Tuning a minibinder against a bacterial flavodoxin

Target, a bacterial flavodoxin: MKIAIRYYSKFGHSAQMAQVIGDVMGVKPESIETPLTEEVDILFVGAGLFLGKVNGGIKDFARSLNPQKVKKVVCFGSSAIVNSPVPQLRSIFEDLGFSVATESFSCHGSMGPIYGGHPNADDLQSLREFVSRNYK

Starting design, a 63-residue minibinder: QSLREIIDKAFIDYAVIVLQRRGISESEARRMVERIETDEEEEIATVVVRRNGETIRIEVYEQ

Predicted starting complex, target first:
Amino acid sequence: MKIAIRYYSKFGHSAQMAQVIGDVMGVKPESIETPLTEEVDILFVGAGLFLGKVNGGIKDFARSLNPQKVKKVVCFGSSAIVNSPVPQLRSIFEDLGFSVATESFSCHGSMGPIYGGHPNADDLQSLREFVSRNYK
Amino acid sequence: QSLREIIDKAFIDYAVIVLQRRGISESEARRMVERIETDEEEEIATVVVRRNGETIRIEVYEQ
Repeated sequence: MKIAIRYYSKFGHSAQMAQVIGDVMGVKPESIETPLTEEVDILFVGAGLFLGKVNGGIKDFARSLNPQKVKKVVCFGSSAIVNSPVPQLRSIFEDLGFSVATESFSCHGSMGPIYGGHPNADDLQSLREFVSRNYK
Repeated sequence: QSLREIIDKAFIDYAVIVLQRRGISESEARRMVERIETDEEEEIATVVVRRNGETIRIEVYEQ
């Protein structure tokens, strides 16, 4: 099974989540700026929200891929204020012809340098369990 | 309530908490809020607050 993990993270939250997935799957996560040129069975893709929107770099990354080289996309992410980034991630990849898994993971993030604490240890443990349950 | 109104309220609520830690009442803090500025490239919102002719800028990082 070939696995890739790609994320967009300005303040480290999606990177933390990506690292948990990487630890479970035995794969080094990379930012979306790292090209994915290999054929993979599963691509984990993650992002957060700003002003209710996923960063445009995710769409640029998805456009750089060949859907025939990615068997399944699994979405993950965090959000502080509104609901999950997953619907937008799903829409971006589905609109480009990828097969997106029905299972996904999201949790709350943080707002501001004073106002933090999420994703917390419980969120990250839940993510570990989600990945182990579905892909190990 | 529109999505942008929900987000703006959250930014203002955060700024009010910051101001309350400085001894300002909730009602006074809310009255002091003038506007919200956003920087999509840096993913930062700034709540601009005015008090006694002074401008205070409170940065908020949504994640």

The site consisted mostly of target loops, spanning Y8 to H13, G48 to N55, S78 to V82, and S110 to I114. The binder laid its first helix against target L51, I81, V82 and M111, while its C-terminal tail, residues 60 to 63, hydrogen-bonded to the loop backbones. All structures and mutational effects described here were computed, not measured.

The first trial tested I44F in the binder's second strand, where the isoleucine only grazed target F50. Set against the starting design, the variant was predicted to be a roughly equivalent binder and was not kept. The phenylalanine also just grazed F50, so its extra bulk apparently went unused.

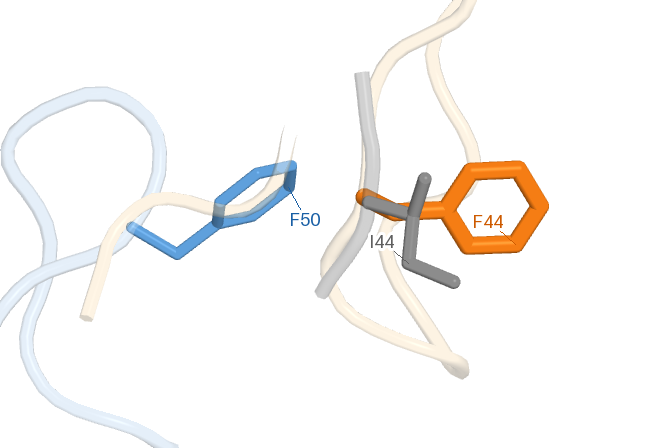
I44F beside target F50, with the old side chain in gray, the new one in orange and the target in blue. Throughout, dashed lines are the polar contacts of just the one model drawn; some don't hold up in repeat predictions, and the text doesn't count them.

Next, F11A removed a ring from the binder's helix that rested on target L51, I81 and M111. In silico, affinity declined relative to the starting design, still the current lead. The variant could not be placed reliably on the target, but lost hydrophobic packing was the likely cause.

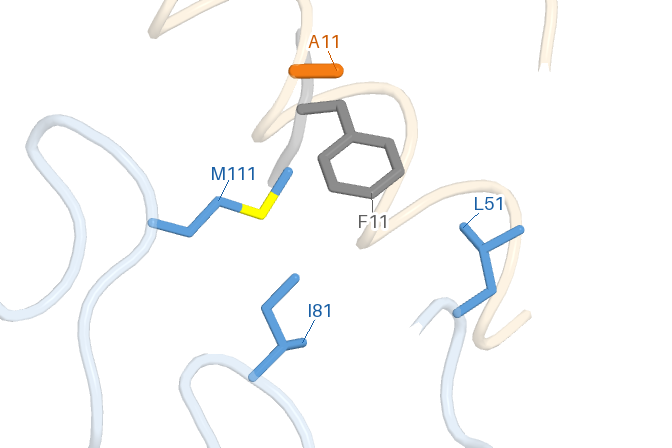
Binder F11A with target L51, I81 and M111.

Farther along the helix, R21Q replaced an arginine that brushed target I114. According to the prediction, the variant bound about as well as the current lead. The glutamine made no lasting contact, suggesting that this position contributed little.

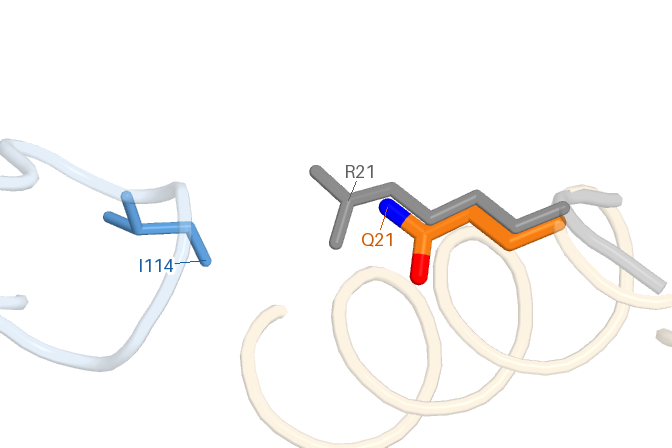
R21Q near target I114.

E59D shortened a side chain in the binder's third strand that had no consistent partner on the target. Predicted affinity held. The aspartate found no partner either, as might be expected of a conservative change outside the interface.

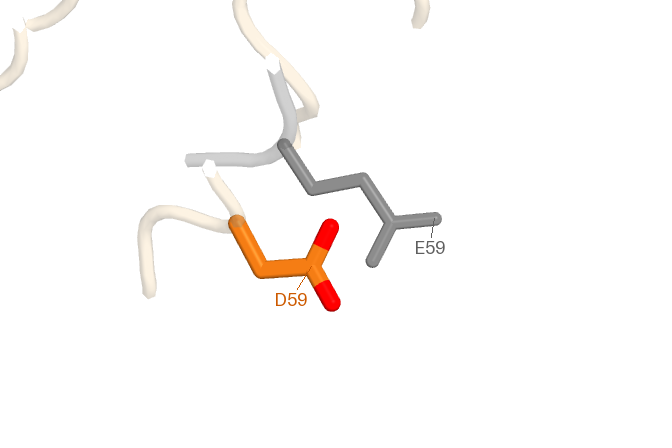
E59D, with no target residue near enough to show.

The fifth trial combined A10E+Y14I+E40S+Y61A. The original residues touched target I81, Y115, L51 and F11, respectively, and binder Y61 also shared a backbone hydrogen bond with target G112. The variant was a weaker predicted binder than the current lead, with no dependable bound arrangement. A charge beside hydrophobic I81 or the loss of aromatic packing could have been responsible, but the effects could not be separated.

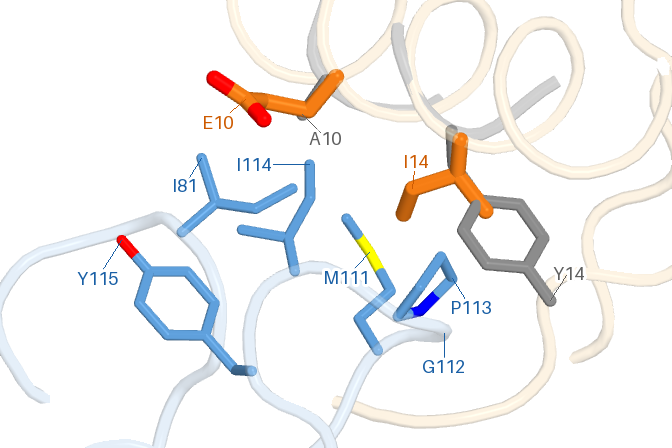
Y14I and A10E with target I81 and M111 through Y115.

I6L+F11Y+Y14Q+V60F altered the helix and tail. Binder I6 had skimmed target I81, binder F11 had covered L51, I81 and M111, and binder Y14 and V60 had met Y115 and M111, respectively. Computed affinity was on par with the current lead. The new L6 packed against I81 and Q14 hydrogen-bonded to the backbone of target I114, but Y11 retained only M111, F60 made glancing contact, and the helix lost target V82. Gains and losses may have cancelled.

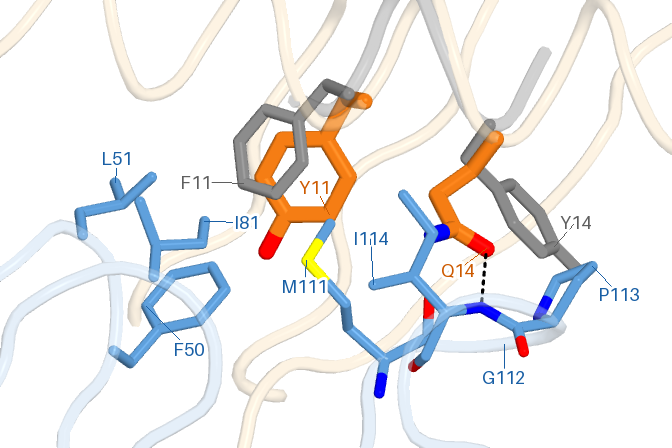
Y14Q and F11Y with target L51, I81 and M111 through I114.

Y14K then changed only the helix residue lying against target Y115. The variant was predicted to bind much like the current lead, which remained the starting design. The lysine hydrogen-bonded to the backbones of target M111 and I114 and leaned on M111, plausibly compensating for the missing ring.

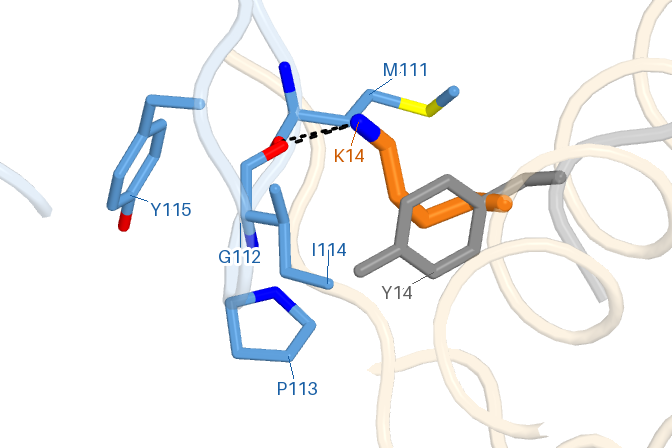
Y14K beside target M111 through Y115.

In E40V+V60Q+Y61L+Q63L, the replaced residues had contacted target L51, M111, F11 and H13, respectively, and the tail residues among them supplied hydrogen bonds to H13, A80, S110 and G112. Predicted affinity decreased. No trustworthy complex emerged, so disruption of the tail was only a plausible explanation.

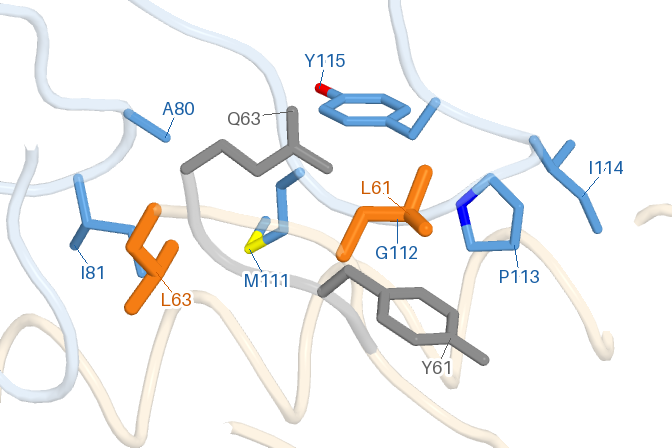
Q63L and Y61L overlaid on the earlier pose, with target A80, I81 and M111 through Y115.

The ninth trial tested Q63L alone. This terminal glutamine packed against and hydrogen-bonded to target H13, and its backbone bonded to those of A80 and S110. Set against the current lead, the variant was modelled as a weaker binder, and its placement was uncertain. Leucine's side chain cannot form hydrogen bonds, which suggested that the position needed a polar group.

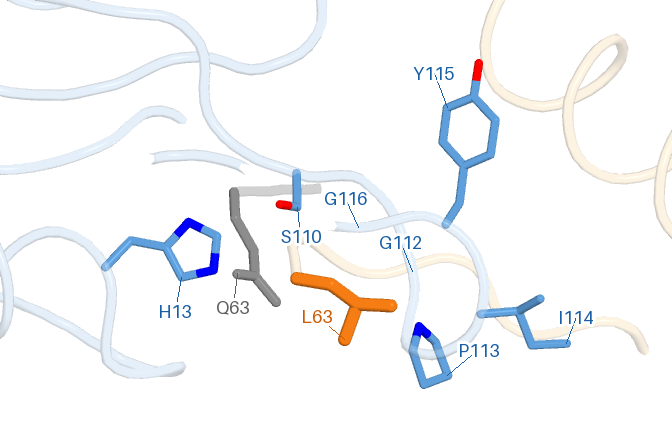
Q63L overlaid on the earlier pose, with target H13, S110 and G112 through G116.

F11Y+T38V+Y61P+Q63D changed the helix ring over target L51, I81 and M111, a strand threonine against L51, and the tail residues on target F11 and H13. In silico, affinity improved, and the variant became the current lead with all four mutations. Binder Y11 preserved the ring's contacts, V38 reached target F50 as well as L51, and P61 lay against target F11 and M111. D63 hydrogen-bonded to the backbones of target G12 and H13. Backbone NH groups suit a carboxylate, and valine suits a nonpolar patch, but this trial could not apportion the credit.

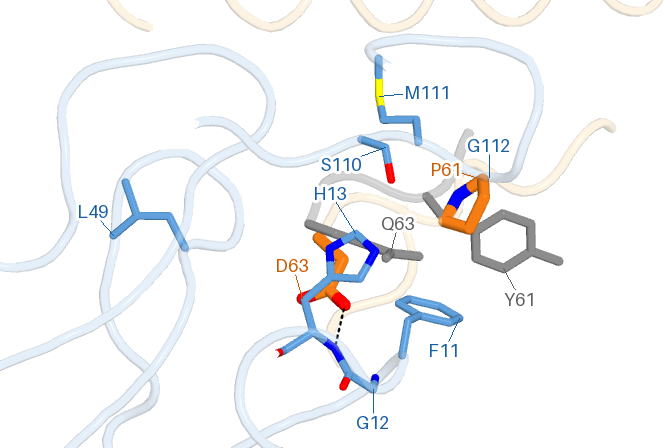
Q63D and Y61P with target F11, G12, H13, L49 and S110 through G112.

On that background, I17W enlarged a helix residue that touched target I114. According to the prediction, the variant bound better than the current lead, and W17 was carried forward. The tryptophan lay on target G112 and P113, probably because glycine and proline offer an accessible surface for a broad ring. The tail's hydrogen bonds also shifted, so the benefit may not have been wholly local.

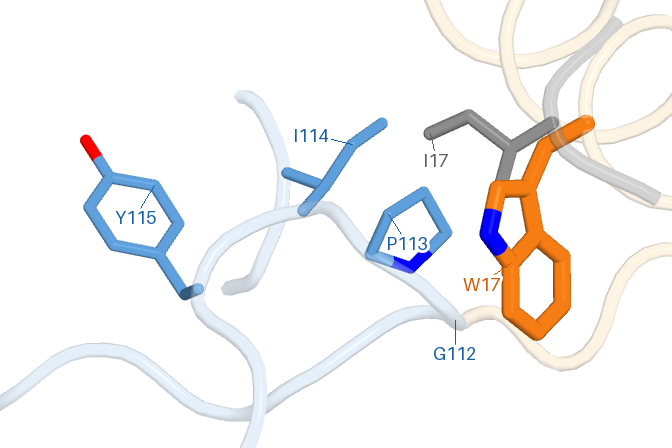
I17W with target G112 through Y115.

E62D shortened a tail glutamate that contacted target L49, F50, I81 and M111 and hydrogen-bonded to the L51 backbone. As a result, predicted affinity increased, and this variant became the current lead. The aspartate kept only the F50 contact and the L51 bond, while neighbouring binder D63 traded several hydrogen bonds for a backbone bond with target L49. The shorter side chain may have let the tail settle more comfortably.

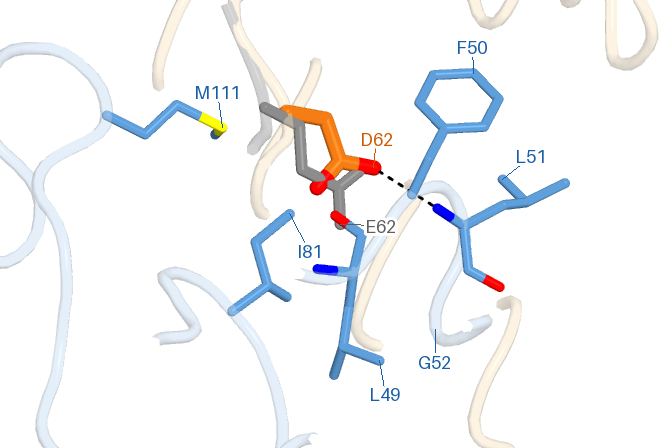
E62D with target L49 through G52, I81 and M111.

E40Q+E42K+E43D+P61L came next. Binder E40 touched target L51 and formed a salt bridge with K53, E42 bonded through its backbone to K10, E43 hydrogen-bonded to Y8 and N55, and P61 met target F11 and M111. The variant was a far weaker predicted binder than the current lead. Those hydrogen bonds survived, but Q40 lost the salt bridge and L51, and L61 lost M111. Removing negative charge near two target lysines may have contributed, though no mutation was tested alone.

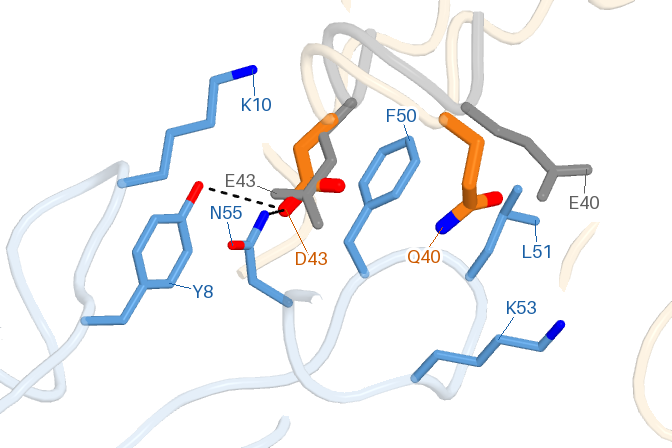
E43D and E40Q with target Y8, K10, F50, L51, K53 and N55.

D63Q restored the original terminal residue. The aspartate had rested on target F11 and hydrogen-bonded to the backbones of F11 and L49. Computed affinity fell sharply relative to the current lead. Glutamine kept the F11 contacts but lost the L49 bond. This single change showed that aspartate mattered in this background, probably because a short, charged side chain fitted the loops better.

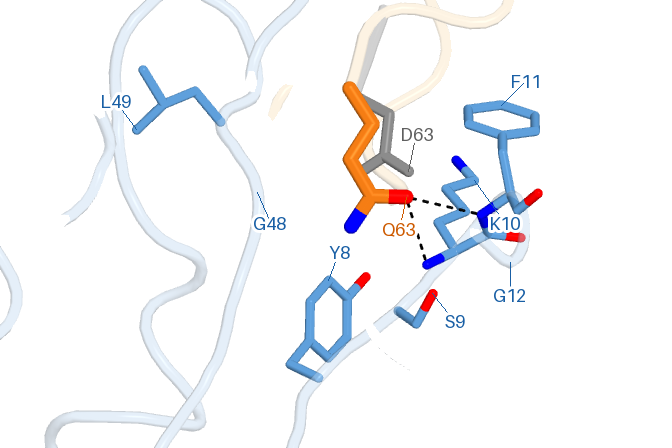
D63Q with target Y8 through G12, G48 and L49.

Y14W enlarged a helix ring that by now lay on target M111 and G112. The variant was predicted to bind worse than the current lead. Tryptophan touched the same residues, so the contacts did not explain the decline.

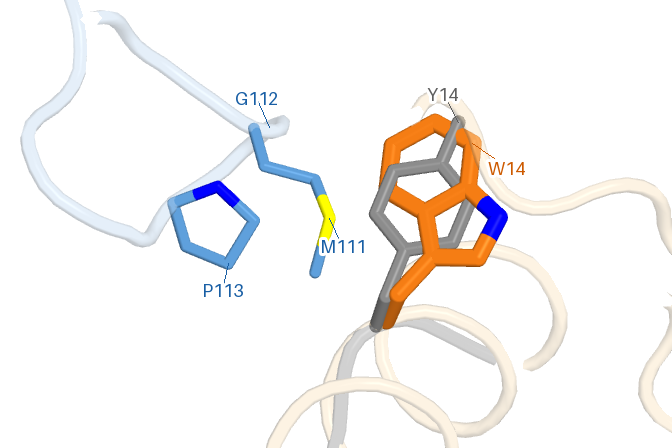
Y14W with target M111, G112 and P113.

Y11F+E42Q+I44A+D62Y altered the binder's ring on target L51 and I81, the glutamate whose backbone met K10, an isoleucine grazing K10 and F50, and the aspartate against F50 and the L51 backbone. Predicted affinity decreased greatly. Binder F11 exchanged target I81 for M111, and Y62 kept the aspartate's contacts while adding M111. Elsewhere, binder E40 lost L51 and K53, and P61 lost M111. Bulk at position 62 may have crowded the tail, although the other mutations could have shared the blame.

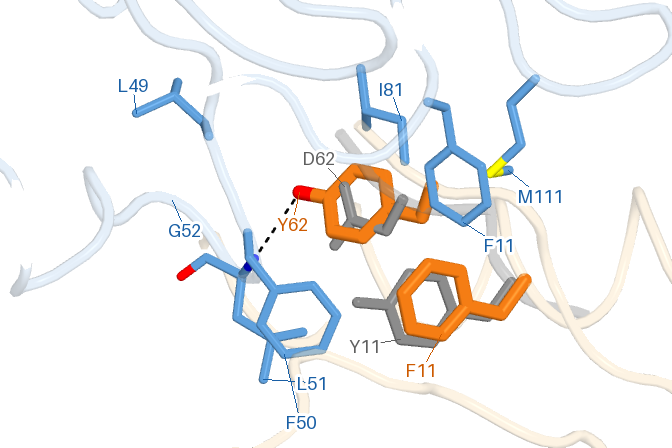
D62Y and Y11F with target F11, L49 through G52, I81 and M111.

Y11A removed the helix ring lying on target L51 and I81. Set against the current lead, the variant was predicted to be a much weaker binder. Alanine scarcely reached target M111, and binder E40 again lost L51 and K53. Together with F11A, this suggested that a large side chain here supported the surrounding interface.

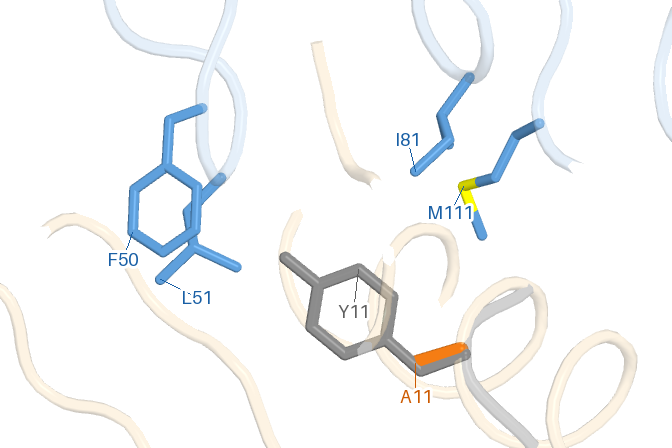
Y11A with target F50, L51, I81 and M111.

The best design was therefore the one from the twelfth trial, carrying F11Y+I17W+T38V+Y61P+E62D+Q63D. It was predicted to bind far better than the starting design, and its interface was modelled with confidence.

Final design: QSLREIIDKAYIDYAVWVLQRRGISESEARRMVERIEVDEEEEIATVVVRRNGETIRIEVPDD

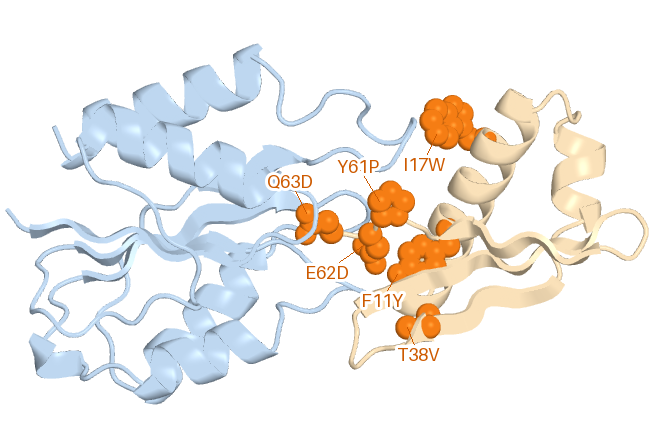
The final complex, with the target in pale blue, the binder in pale orange and side chains that differ from the start as orange spheres.

The predictions favored a binder helix with a hydrophobic face: L3, I7 and A10 against the patch formed by target L51, I81 and V82, an aromatic ring at position 11, and tryptophan at 17 over target G112 and P113. Binder position 14 accepted tyrosine or, in the starting background, lysine, while the single changes at 21, 44 and 59 made little difference. In the tail, they favored short acidic side chains at 62 and 63, hydrogen-bonded to the target's loop backbones. Binder V38, P61 and the glutamates at 40, 42 and 43 completed the main contacts, though their support came only from combined mutations. The predictions disfavored alanine at 11, tryptophan at 14, and leucine or a return to glutamine at 63. Less certainly, they also argued against bulk at 62 and against losing negative charge near target K10 and K53.